User: How does this antibody Fv sit on its target, the FAD assembly factor SdhE?

Target: MVESVLGSDLPPLGQLRWQCRRGMLELDYILIGFLDQHYPELPVEDKHLFVRMLDFEDQLLLDWVMGNVVPSDTNIRRLVGLMQKELKTT

Starting design: VH: QVQLVQSGAEVKKPGASVKVSCKASGYTITNLMMNWVRQAPGQGLEWMGWILPKFGKTNYAQKVQGRVTMTADTSTSTAYMDLRSLRSDDTAVYYCARLVSSSSGNYYDVWGQGTTVTVSS VL: DIVMTQTPLSLSVTPGQPASISCKSSQSLLEGGGNTYFYWYLQKPGQPPQLLIYKVSNRYSGVPDRFSGSGSGTDFTLKISRVEAEDVGIYYCMQANHPPYTFGQGTKVEIK

The predicted pose of the binder on its target:
Amino acid sequence: MVESVLGSDLPPLGQLRWQCRRGMLELDYILIGFLDQHYPELPVEDKHLFVRMLDFEDQLLLDWVMGNVVPSDTNIRRLVGLMQKELKTT
Amino acid sequence: QVQLVQSGAEVKKPGASVKVSCKASGYTITNLMMNWVRQAPGQGLEWMGWILPKFGKTNYAQKVQGRVTMTADTSTSTAYMDLRSLRSDDTAVYYCARLVSSSSGNYYDVWGQGTTVTVSS
Amino acid sequence: DIVMTQTPLSLSVTPGQPASISCKSSQSLLEGGGNTYFYWYLQKPGQPPQLLIYKVSNRYSGVPDRFSGSGSGTDFTLKISRVEAEDVGIYYCMQANHPPYTFGQGTKVEIK
């Protein structure tokens, strides 16, 4: 019951996909790729963190995921690190 | 005065490889997506793929998948497109084009001058 | 693959008269976040393509205001309110919503 209730507070995936399209092709690619590949398997608290990250300004998100700025929050830094690892594949 | 300057024309035989360079002036390529587009004689434009230079991540058009490798050397601000196992229908002008992404815009604004690759026996 | 279909493929225009080019995509480019990565380019003879319009309706810096873009979903239009000699060339539409990024076949615009 608790996990089900916590999961139901999360936006539907379709809404998240809309929120991931920020108007910057690189940022869109990174966010949508992460949403499709990793988000479904995240712990619920990390899902909520990802949803909260989508409330930040686009330039800050781009700077985080592109590695121009290192997030001070340890949990955000970890999530951004997962996004970046997928970009370093062959 | 942002420029993309490409390497010179190449004449190749079928089965050979070609590596086209694209050097950025007036900016560094690290944080901007680089696209490669080709145009066969008298034909339209065909997207070949892109690279994210900072990470090396690429996305290739299926038509050239397996024959193309796109790389970038961020220390020299140069992108490369290596096309192998050339066929006569690879004869084209090859362009690099950068993507600008920011809160003020998102567009492919600067294109290289083009590199003519001729594949003939 | 998203097919981009331009009409007409060739257009001959009296100087000073309007011109209109249609581009239709094989699937909707109206996606999440309200962003449509749809572009118009002009390629003059012997030159690389040059950007005219980005994200459907935004004129790139330095592009004269006689050029305007419109549309949504699958139907897009480039209008030139008064064609000038310097507007001669081949116009391409392009989508970057989904790889492979695809171009229309081109519309050749000539004067007279």

Reply: VL grips the target's R21–M24 loop, while VH covers helical L25, E26 and Y29 and reaches M66, Q84, L87 and K88. All structures and binding effects here are computed, not measured, and may be mistaken.

Numbering runs sequentially along each chain. Binder residues carry VH or VL; the rest are the target's. Each round builds on the best design so far, the reference, and is compared with it.

User: VL E31 forms a salt bridge with R21. Is binding gained or reduced with VL E31H?

Reply: Neither; predicted binding is about unchanged, so the start remains the reference. Histidine still rests against R21 without the bridge, suggesting that this charge pair adds little.

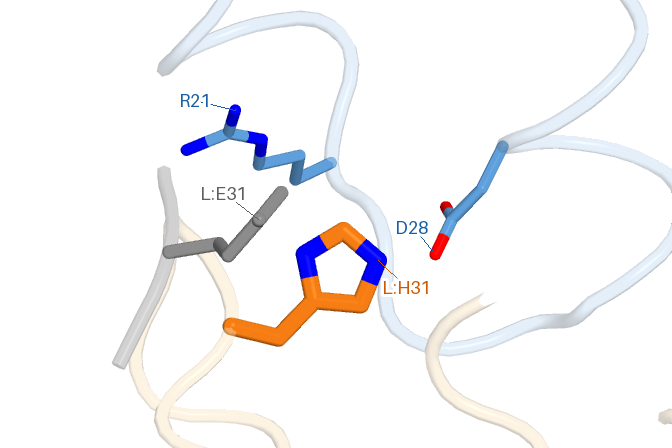
VL E31H beside R21 and D28, with the old side chain gray, the new one orange and target residues blue. Each close-up shows one of several predicted models, with close polar atoms joined by dashes; the description keeps to bonds found in a majority of the models.

User: VH F55 lies against M66, Q84, L87 and K88. VH F55L: good idea or bad idea for binding?

Reply: Bad idea; predicted binding drops sharply. The variant cannot be placed reliably, so its contacts are unknown, but leucine may be too small for this patch.

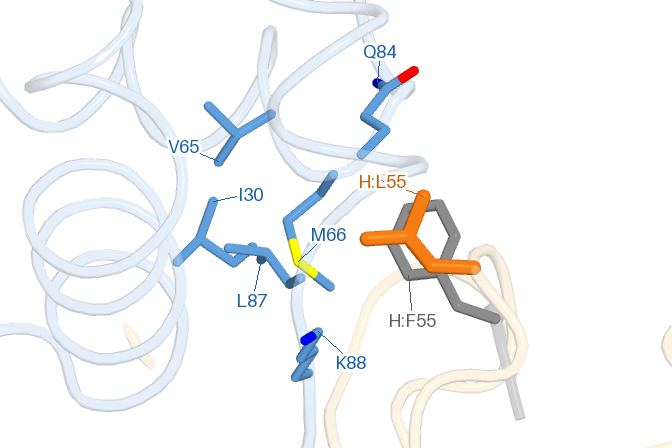
VH F55L with M66, Q84, L87 and K88.

User: VH L32 only grazes E26, and VL N97 only grazes R21. Explain what VH L32H/VL N97E does to binding.

Reply: It enhances predicted binding and becomes the reference. VH H32 stays marginal, while VL E97 takes over the R21 salt bridge from VL E31. A better-placed charge may be responsible, though this round cannot separate the edits.

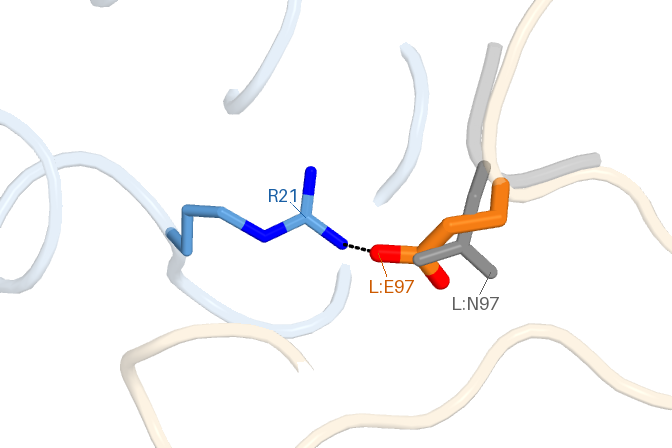
VL N97E beside R21.

User: VH N106 touches G23 and M24 and hydrogen-bonds to the L25 backbone. Is binding gained or reduced with VH N106W?

Reply: Reduced, in the prediction. Tryptophan contacts M24 and L25 but loses the hydrogen bond, while VH L99 leaves E26 and VH Y108 leaves L25. Its bulk probably disturbs the neighboring packing.

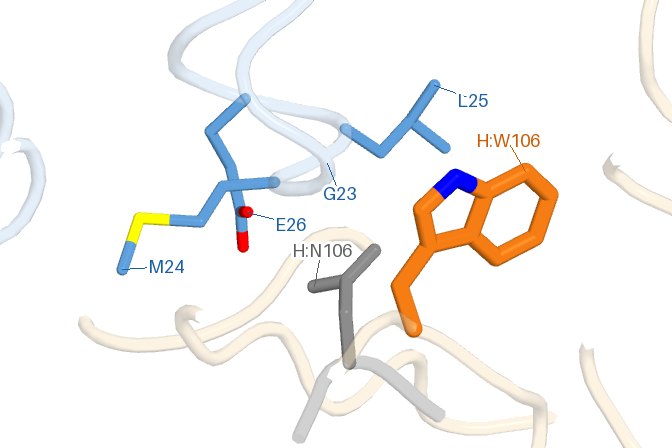
VH N106W with G23, M24, L25 and E26.

User: In this reference, VH F55 touches M66, Q84 and L87. Is VH F55L a good or bad idea here?

Reply: Bad idea; modelled binding drops. Leucine retains only Q84, which suggests that the ring is needed to span hydrophobic M66 and L87.

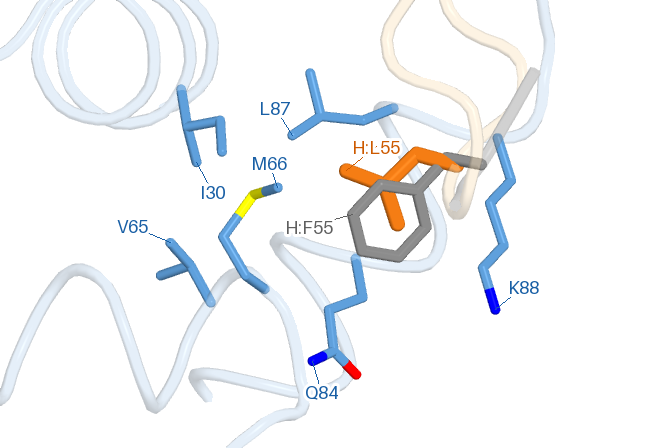
VH F55L among M66, Q84, L87 and K88.

User: VH G56 brushes L87 and T89. Explain what VH G56N does to binding.

Reply: It leaves predicted binding about unchanged and is not kept. Asparagine finds no lasting partner, and contacts gained and lost elsewhere may cancel.

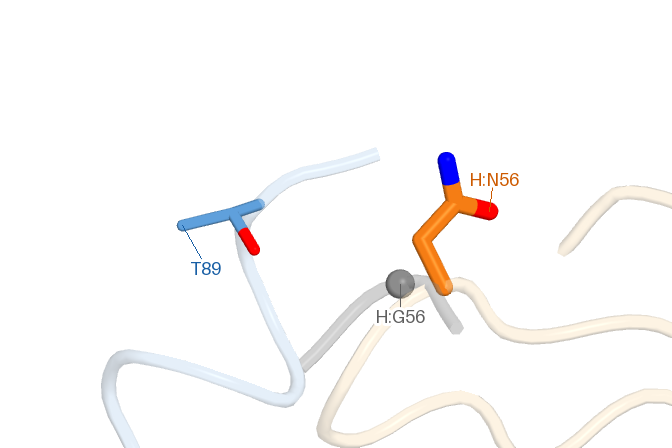
VH G56N near T89.

User: VH M33 rests against E26. Is binding gained or reduced with VH M33G?

Reply: Greatly reduced, as computed. No dependable binding arrangement emerges, so the reason is tentative: glycine may leave a cavity and loosen the loop.

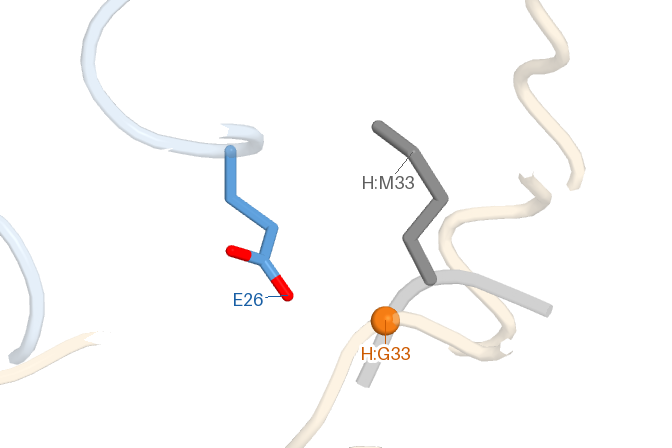
VH M33G beside E26.

User: VL G32 skims W18 and R21. VL G32S: good idea or bad idea?

Reply: Neither, really. Predicted binding holds steady, and the reference stands. Serine meets W18, but so small a contact apparently adds little.

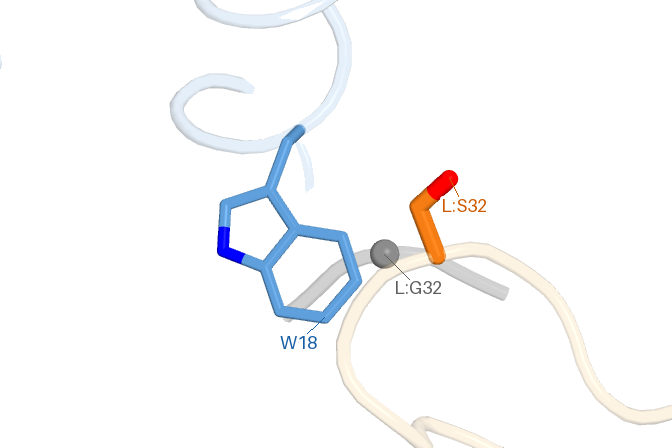
VL G32S beside W18.

User: VH K57 lies against Y29 and L87. Explain what VH K57V does to binding.

Reply: It leaves expected binding much the same, so lysine stays. Valine keeps both contacts, suggesting that the hydrocarbon part of lysine matters more here than its charge.

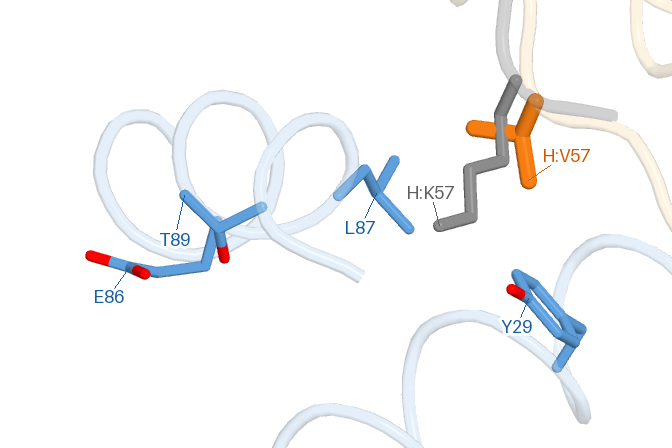
VH K57V with Y29, E86, L87 and T89.

User: VL N35 touches just G23. Is binding gained or reduced with VL N35Y?

Reply: Gained, by prediction, making this the reference. Tyrosine lies along R21, R22 and G23, hydrogen-bonding to R21, D28 and the backbones of R22 and G23. The backbones of VL E31 and VL G32 also bond to R21. A long ring with a polar tip seems to suit this loop, offering both surface and hydrogen bonds.

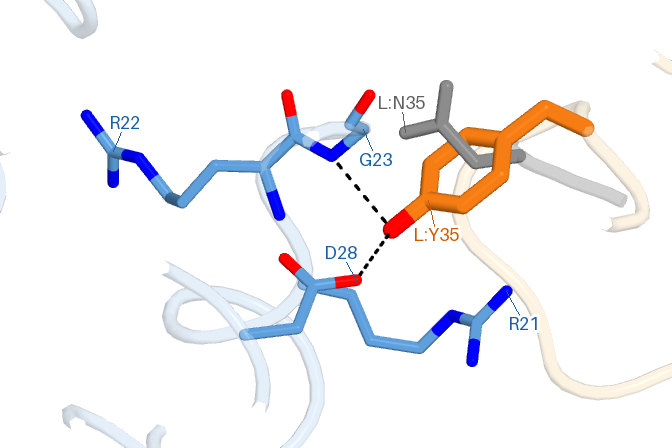
VL N35Y with R21, R22, G23 and D28.

User: VH M33 contacts E26 and bonds to it through its own backbone. VH M33F: good idea or bad idea?

Reply: Good idea; predicted affinity rises, and the edit joins the reference. Phenylalanine keeps the backbone bond and covers L25, E26 and Y29. Nearby, VH L52 moves from E26 to M66, and VH L99 loses its target contacts. Given the glycine result, this position seems to reward filling the space against the helix.

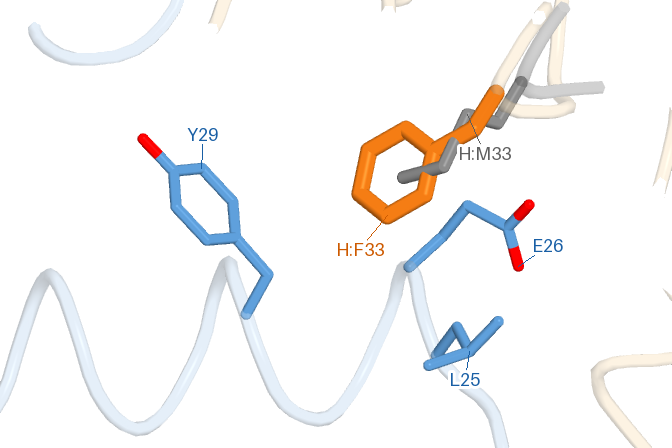
VH M33F with L25, E26 and Y29.

User: VH W50 leans on Y29, and VL E31 on R21. Explain what VH W50E/VL E31W does to binding.

Reply: It severely impairs predicted binding. VL W31 still meets R21, but VH E50 has no stable contact and the Fv shifts, losing some packing against L25 and L87. Replacing the ring beside Y29 with a charge is a plausible cause, though neither edit is tested alone.

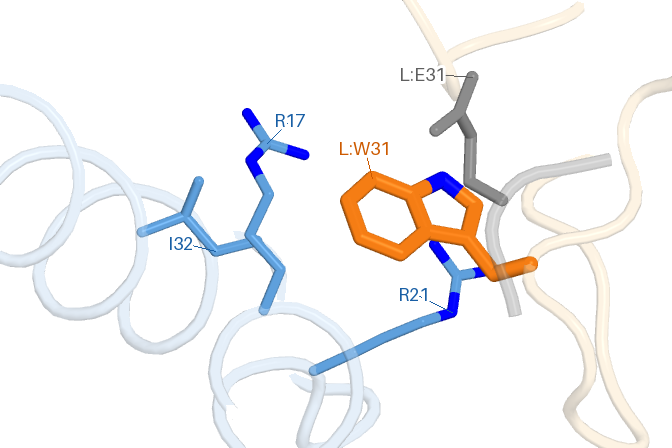
VL E31W with R17, R21 and I32.

User: VL Y37 touches G23, L25 and D28, hydrogen-bonding to D28 and the M24 and L25 backbones. Is binding gained or reduced with VL Y37R?

Reply: Reduced, in the model. Arginine makes a salt bridge with D28 but gives up the backbone bonds and brings positive charge near R21. VL Y35 also loses bonds to R21 and R22. Those costs probably outweigh the new bridge.

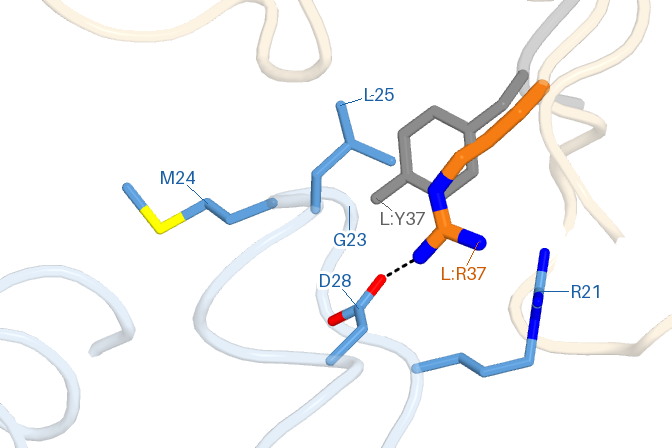
VL Y37R with R21, G23, M24, L25 and D28.

User: VL E97 pairs with the charge of R21. VL E97G: good idea or bad idea?

Reply: Bad idea; computed binding drops. Glycine makes no lasting contact, and VL G32 and VL Y35 lose hydrogen bonds to R21. VL E31 regains its salt bridge without making up the loss, so VL E97 may hold R21 in position for its neighbors.

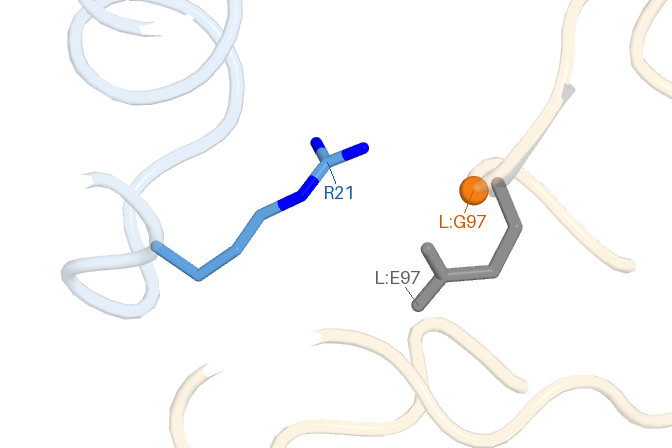
VL E97G beside R21.

User: VH L52 touches M66, and VL E97 bridges to R21. Explain what VH L52K/VL E97A does to binding.

Reply: It greatly impairs predicted binding, and there is no trustworthy placement to inspect. Alanine cannot form the bridge, and lysine would put a charge beside hydrophobic M66. Either or both could be responsible.

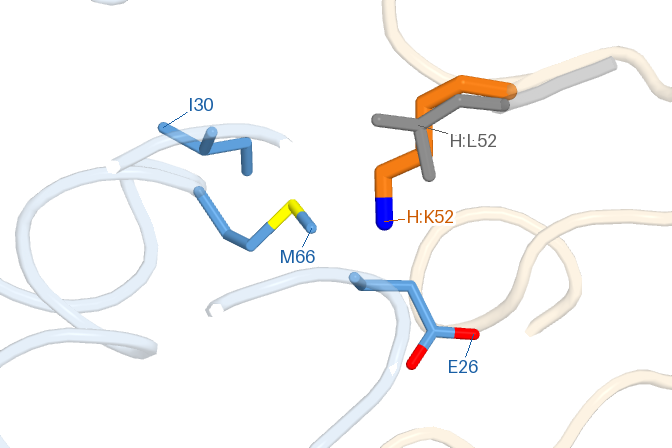
VH L52K, laid onto the reference's pose, with E26, I30 and M66.

User: VL Y37 sits against G23, L25 and D28, with bonds to M24, L25 and D28. Is binding gained or reduced with VL Y37W?

Reply: Neither; predicted binding is about level, and tyrosine stays. Tryptophan covers G23, M24 and L25 and still hydrogen-bonds to D28. Like arginine it lacks the backbone bonds, so a neutral aromatic ring with a donor may matter more than those bonds.

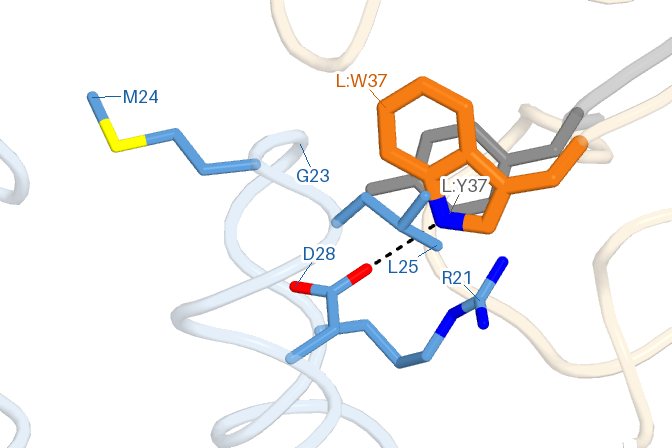
VL Y37W with R21, G23, M24, L25 and D28.

User: Which design comes out best?

Reply: The one carrying VH L32H/M33F and VL N35Y/N97E, which is predicted to bind far better than the start.

Its sequence: VH: QVQLVQSGAEVKKPGASVKVSCKASGYTITNHFMNWVRQAPGQGLEWMGWILPKFGKTNYAQKVQGRVTMTADTSTSTAYMDLRSLRSDDTAVYYCARLVSSSSGNYYDVWGQGTTVTVSS VL: DIVMTQTPLSLSVTPGQPASISCKSSQSLLEGGGYTYFYWYLQKPGQPPQLLIYKVSNRYSGVPDRFSGSGSGTDFTLKISRVEAEDVGIYYCMQAEHPPYTFGQGTKVEIK

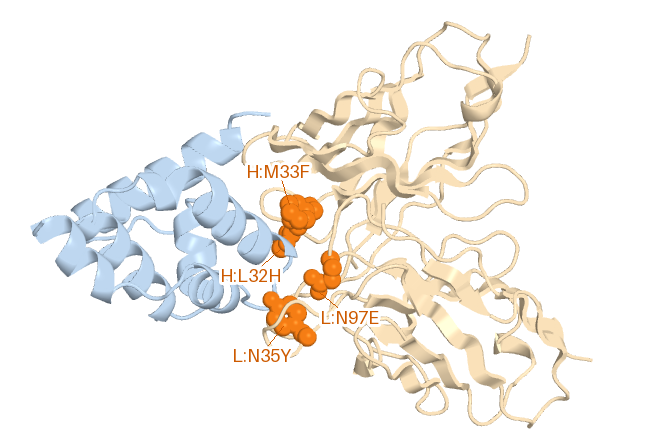
The final complex, with the target pale blue, the binder pale orange and side chains that differ from the start as orange spheres.

User: What does this target want from a binder?

Reply: Around the R21 loop and D28, the predictions favor glutamate at VL 97, tyrosine at VL 35, and tyrosine or tryptophan at VL 37. Against the helices they favor aromatic rings: phenylalanine at VH 33 over L25, E26 and Y29, phenylalanine at VH 55 across M66 and L87, and probably tryptophan at VH 50. VL 31, VL 32, VH 56 and VH 57 tolerate the single edits tried, without clear gain.

They disfavor shrinking VH 33 or VH 55, replacing the small, polar VH N106 with a bulky ring, putting positive charge at VL 37, and removing the acid at VL 97. Charges at VH 50 and VH 52 also look risky, though that evidence comes only from paired edits.